# Designing a minibinder for an XRE-family transcriptional regulator

The target is a transcriptional regulator with an XRE-family HTH domain, from Mucilaginibacter sp. SG538B.

Target sequence: MGARKKAKPVTETEKEYFKRMGARLKFYRLLRGYTNYEAFANEFDFPRSTYGKYERGANITLLTLNRILKALEVEYDEFHSGLNSDSSD

Starting binder: KKKKKKKKEEEEEELIEEIKEIAKMLERMYAKYEKLIKEAKKIAKKGGLSKEERKIMARVYEDYKMIKFMKSRFEDEVEEIFEEMEEEQ

Predicted complex (target, then binder):
Amino acid sequence: MGARKKAKPVTETEKEYFKRMGARLKFYRLLRGYTNYEAFANEFDFPRSTYGKYERGANITLLTLNRILKALEVEYDEFHSGLNSDSSD
Amino acid sequence: KKKKKKKKEEEEEELIEEIKEIAKMLERMYAKYEKLIKEAKKIAKKGGLSKEERKIMARVYEDYKMIKFMKSRFEDEVEEIFEEMEEEQ
């Protein structure tokens, strides 16, 4: 037990997943009536610049994502199921 | 000193509960996709897939891969959190 292998980089599919998540975050923010992402972030005590990066597809931990989804009142399984059904046409 | 230690313990307990909540949600999602894949395989065995069925199978399998990816990343997140807790003075 001690074999050390290089970690694999995030694939292009996985990078696209983060971009889709960011777009879905924006979708739900707008659905809740927050036209300004800085105002949303401020109201729920998320750092404004960091939150803006998440909407643009930055890497996000599941802990942070879960906290944002609670503010948006969206269950993660609902959020996730809408991300990966849109690869046709 | 005791007040600081008690507050740190409360913060750690809250974090552990968040981790448990996310873990339960991921397991629920994983089980859901395993069921979907099992059902899709039964359809494929009955003799050929329509064009729509092939698209559905591809989407289900991609969603399954993304759930596995997210689960693996979360496990890495948890390991890092645990290591930080061990390193604190």

All structures and binding effects described here are computed predictions, not measurements.

## 1. What do M70→L and E77→Q do to the starting binder?

Predicted affinity is essentially unchanged, so the start remains the running best. In helix 2, leucine keeps methionine's contact with target L62 and trades target Y17 for M21. Glutamine hydrogen-bonds to target T61 instead of the L62 backbone, so the exchanges may roughly balance.

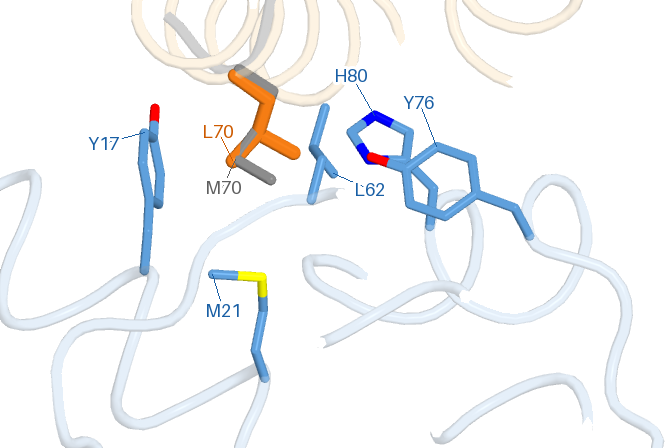
M70→L with target Y17, M21, L62, Y76 and H80 (old side chain gray, new orange, target blue). The close-ups each come from a single predicted structure, whose polar contacts are dashed; the text goes by what most predictions agree on, which may be fewer bonds.

## 2. How does the binder respond to E18→R and F69→V?

Predicted affinity decreases sharply, and no reliable pose emerges. In the running best, E18 in helix 1 forms a salt bridge with target R67, which arginine could repel. F69 in helix 2 rests on target E14 and F18, which the smaller valine may not reach.

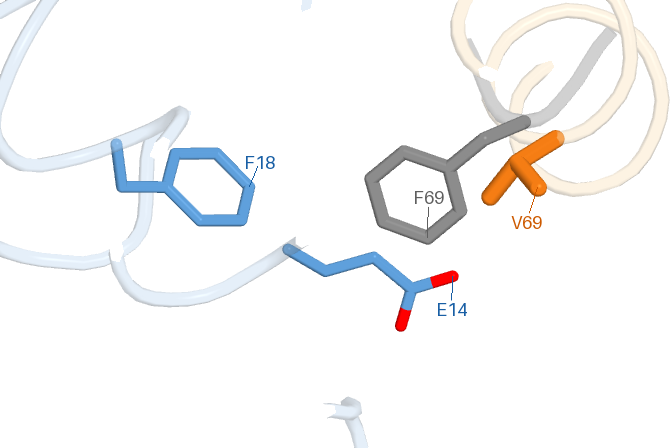
F69→V laid onto the earlier pose, near target E14 and F18.

## 3. What happens with F69→K and E77→Q?

There is a large decrease in predicted affinity, with no dependable placement of the binder. Since E77→Q was tolerated in design 1, suspicion falls on replacing the ring beside target F18 with a charged chain.

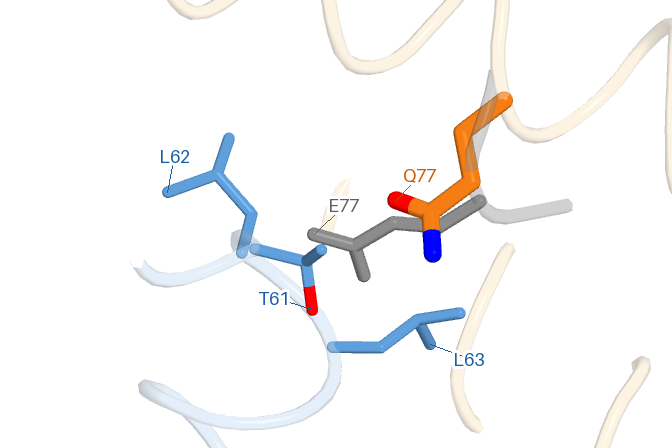
E77→Q with target T61, L62 and L63.

## 4. What follows from D63→L and K65→A?

Predicted affinity increases, making this the running best. In helix 2, D63 only hydrogen-bonded to target N84, whereas leucine packs against target H80, S81 and N84, and its backbone bonds to H80. K65 had no steady partner, and alanine just grazes target Y17.

Binder R59 also gains a backbone bond to target N84, and binder E62 a salt bridge to target R20. Broader nonpolar packing plausibly helps, though neither mutation is tested alone.

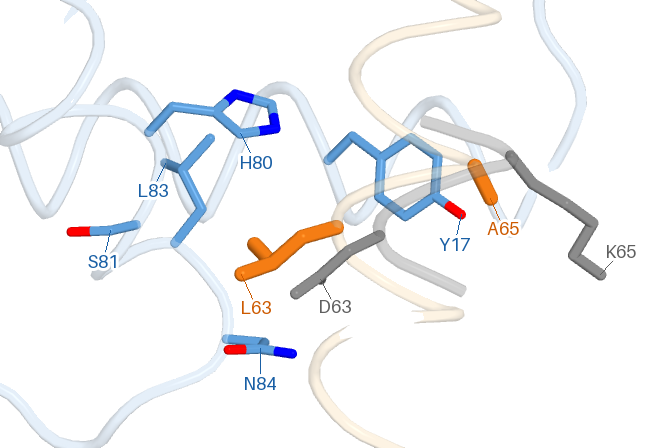
D63→L and K65→A with target Y17, H80, S81, L83 and N84.

## 5. How do R59→Y and F74→V fare?

The pair greatly decreases predicted affinity and leaves the pose uncertain. In helix 2, R59 hydrogen-bonds to target N84 and F74 leans on target L62. A rigid tyrosine may fit the first site poorly, or valine may be too short for the second.

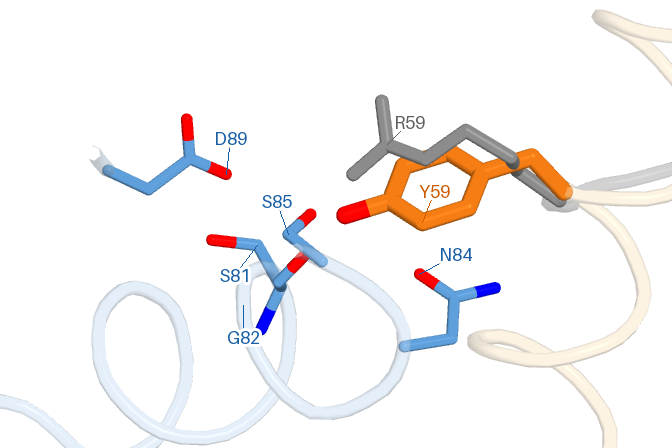
R59→Y laid onto the earlier pose, near target S81, G82, N84, S85 and D89.

## 6. What is the effect of F69→K and R73→I?

Predicted affinity decreases steeply, without a convincing complex. Lysine removes the ring lying against target E14, Y17 and F18. Isoleucine, a turn further along helix 2, cannot reproduce R73's hydrogen bond to target N59. Either could contribute.

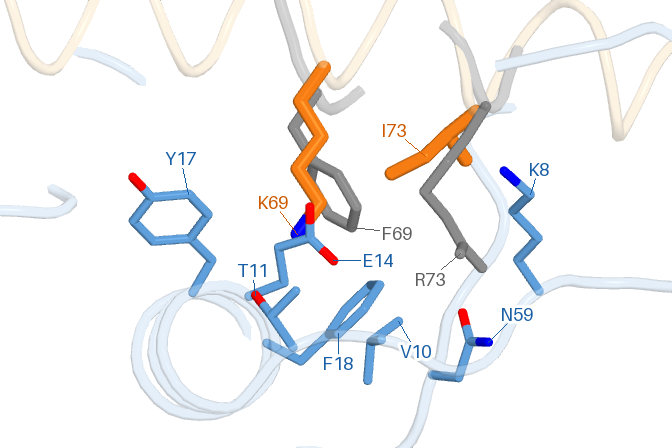
F69→K and R73→I laid onto the earlier pose, near target K8, V10, T11, E14, Y17, F18 and N59.

## 7. What do E18→D and M70→L bring?

They bring a large decrease in predicted affinity and no trustworthy pose. Aspartate keeps E18's charge but may be too short to pair well with target R67. Leucine at 70 was tolerated in design 1, though alongside different residues.

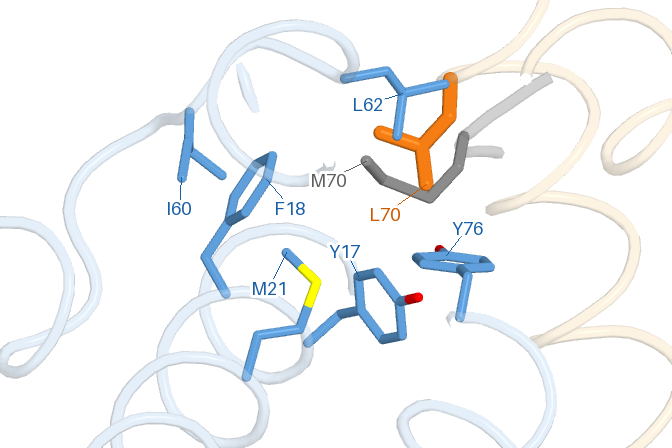
M70→L with target Y17, F18, M21, I60, L62 and Y76.

## 8. How does helix 1 take E21→D and I22→Y?

Predicted affinity decreases greatly, and the binder finds no clear position. E21 forms a salt bridge with target K70, while I22 nestles against target L62, L63 and N66. Aspartate shortens the reach, and tyrosine may crowd the nonpolar patch.

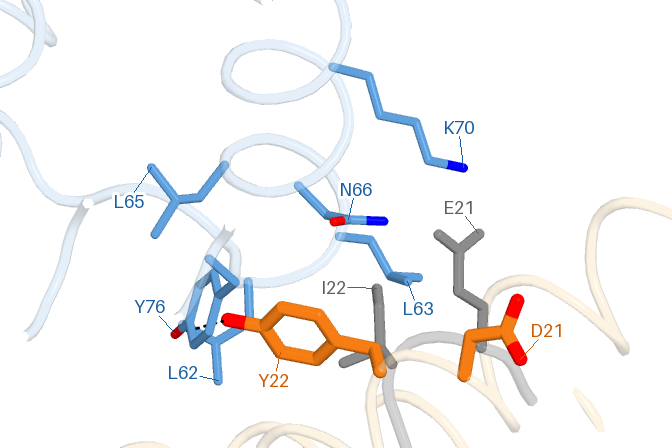
E21→D and I22→Y with target L62, L63, L65, N66, K70 and Y76.

## 9. What comes of I22→L and F69→R?

A steep decrease in predicted affinity follows, with the pose unresolved. Arginine replaces the aromatic contact with target Y17 and F18, echoing the lysine designs. Leucine branches differently from isoleucine against target L62 and L63, but its share of the effect is unknown.

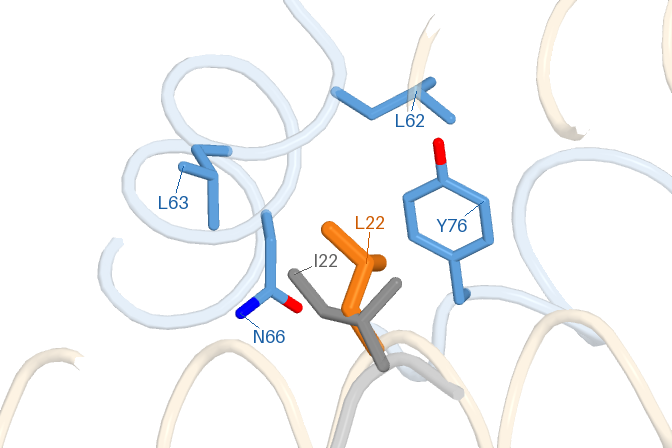
I22→L with target L62, L63, N66 and Y76.

## 10. What happens with L26→A and M70→L?

Predicted affinity decreases heavily, and no credible pose remains. L26 in helix 1 and M70 in helix 2 both touch target L62. Trimming one while reshaping the other may leave a gap there.

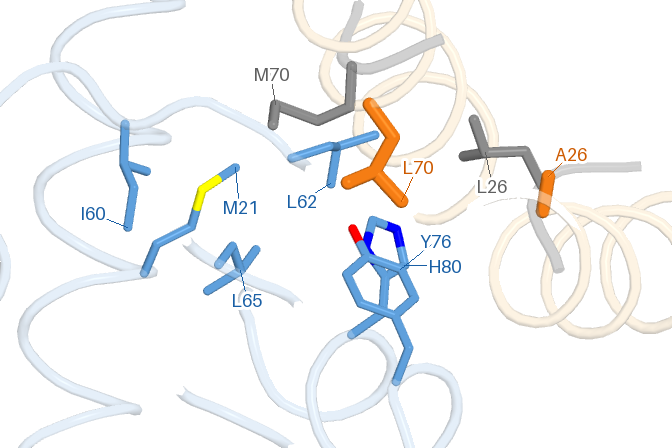
L26→A and M70→L laid onto the earlier pose, near target M21, I60, L62, L65, Y76 and H80.

## 11. How do I22→S and F74→I affect binding?

They sharply decrease predicted affinity, leaving the binding mode in doubt. Both original side chains cover target L62. Small, polar serine probably gives up that packing, and isoleucine may not substitute for a flat ring.

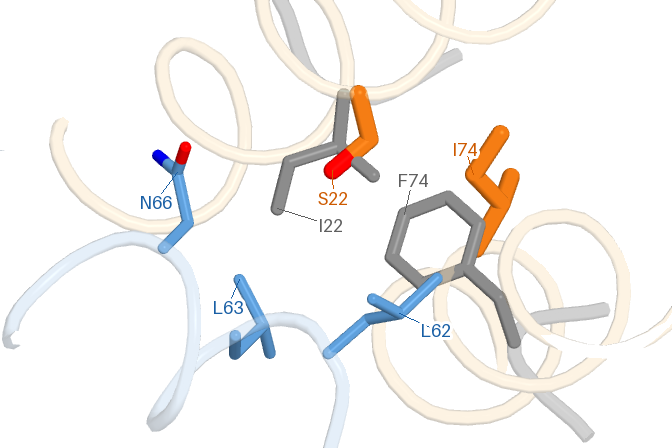
I22→S and F74→I laid onto the earlier pose, near target L62, L63 and N66.

## 12. What do R59→T and E62→N change?

Predicted affinity decreases substantially, and the pose shifts. R59 and E62 both hydrogen-bonded to target N84, and E62 also paired with target R20. Neither replacement holds a steady contact, suggesting that these polar links help position helix 2.

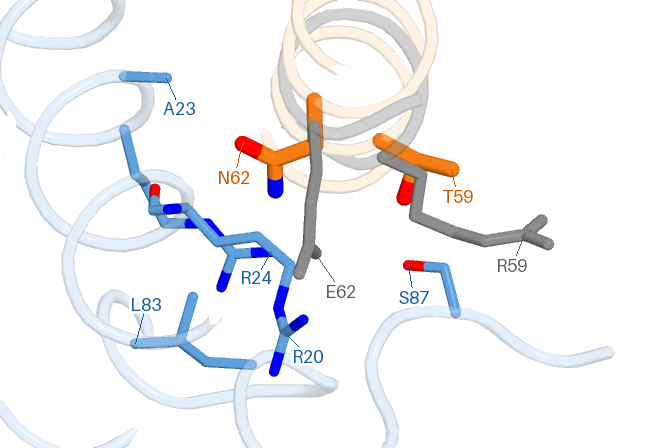
R59→T and E62→N, with the old binder laid onto the new pose, near target R20, A23, R24, L83 and S87.

## 13. What is the result of M25→N and R59→N?

The result is an increase in predicted affinity, and this design becomes the running best. N25 in helix 1 still touches target Y76, and N59 still hydrogen-bonds to target N84, though the backbone bond is gone.

Elsewhere, binder R28 gains a salt bridge with target D77, and binder L63 reaches target L83. Binder L26 moves from target L62 to Y76, and binder M70 also leaves L62. The gain may come from this resettling, and cannot be assigned to either mutation.

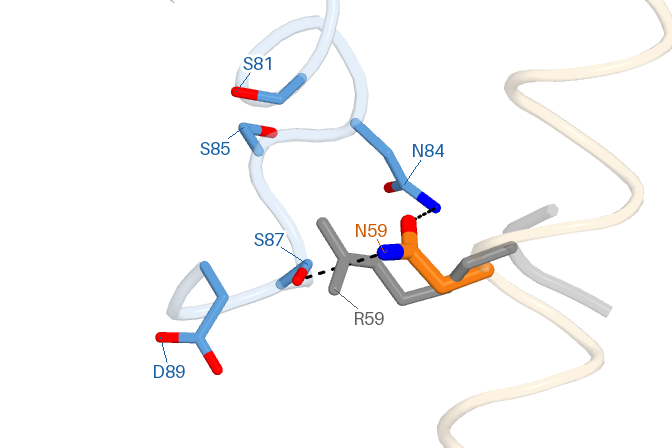
R59→N with target S81, N84, S85, S87 and D89.

## 14. How does the binder respond to K45→A and F74→H?

Predicted affinity holds about level, and design 13 stays the running best. Position 45 in helix 1 has no steady target contact either way. Histidine only brushes target L62, while binder R73 gains a bond to the target I60 backbone. Unlike valine or isoleucine, histidine retains a ring, which may explain the tolerance.

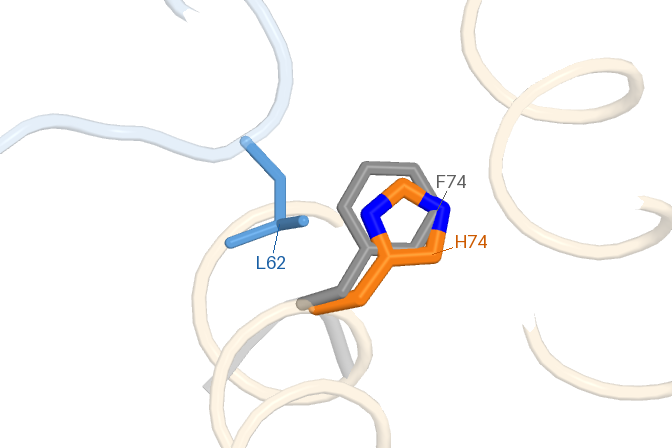
F74→H with target L62.

## 15. What follows from E18→F and I67→H?

Predicted affinity decreases. Phenylalanine spreads over target L63, N66, R67 and K70 but gives up the salt bridge to R67. In helix 2, histidine keeps I67's contact with target H80 and loses target Y76. The wider contact apparently does not repay these losses.

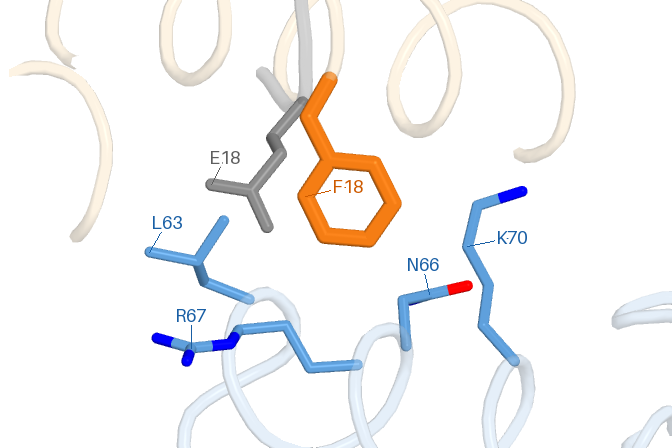
E18→F with target L63, N66, R67 and K70.

## 16. How do R28→N and E62→Y fare?

Together they decrease predicted affinity. Asparagine loses R28's salt bridge with target D77. Tyrosine lies against target Y17, R20 and N84 and hydrogen-bonds to R20, but lacks glutamate's charge. Lost charge pairing is a likely cost on both helices.

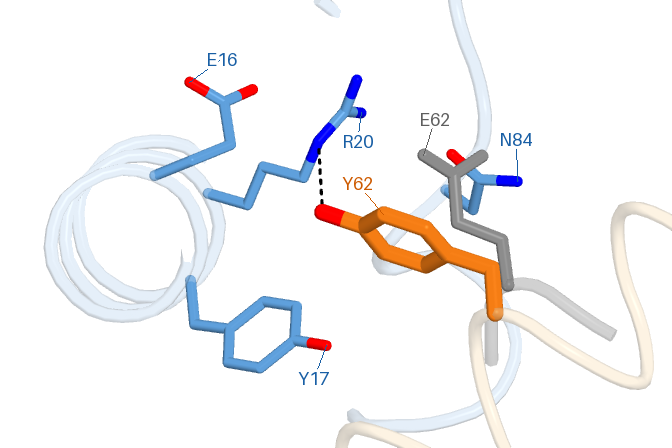
E62→Y with target E16, Y17, R20 and N84.

## 17. What is the effect of E18→K and E62→A?

Predicted affinity decreases drastically, with no reliable pose. Lysine would put a positive charge beside target R67, and alanine cannot pair with target R20, so both salt bridges are presumably forfeited.

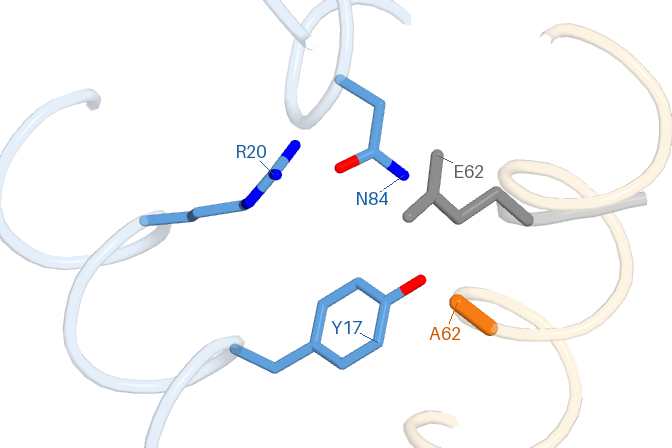
E62→A with target Y17, R20 and N84.

## 18. What comes of I22→T and E87→R?

A large decrease in predicted affinity results. Threonine keeps target L62 but loses target L63 and N66, and binder L15 and E18 also slip off L63. Position 87 in helix 2 has no steady target contact before or after, so the smaller, more polar residue at 22 is the likelier cause.

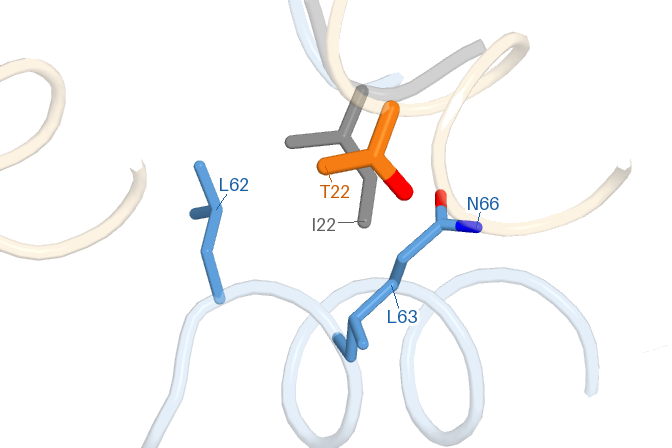
I22→T with target L62, L63 and N66.

## What this target wants from a binder

Design 13 is the best overall, carrying M25→N, R59→N, D63→L and K65→A. Its predicted affinity is far above that of the start, and its interface is modelled with confidence.

Final binder: KKKKKKKKEEEEEELIEEIKEIAKNLERMYAKYEKLIKEAKKIAKKGGLSKEERKIMANVYELYAMIKFMKSRFEDEVEEIFEEMEEEQ

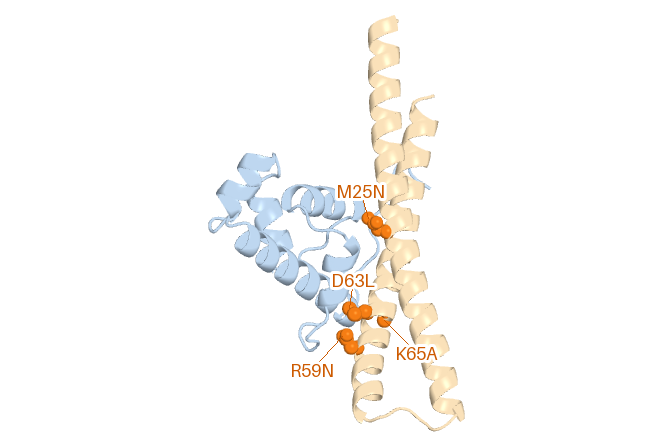
The final complex, with the target pale blue, the binder pale orange and side chains that differ from the start as orange spheres.

The predictions favor a nonpolar center. Binder I22 covers target L62 and L63, and F69 lies against target Y17 and F18. Binder L26, M29, L63, I67 and M70 pack around target Y76 and H80. At binder position 74, a ring appears to suit target L62.

Around this center, they favor matched charges: binder E18 with target R67, E21 with target K70, R28 with target D77 and E62 with target R20. Asparagine at binder position 59 supplies a hydrogen bond to target N84.

The changes to avoid are those that remove, shorten or reverse these charges, replace I22 or F69, or put valine or isoleucine at 74. Every such design has lower predicted affinity, although mutations come in pairs, so each individual preference remains an inference.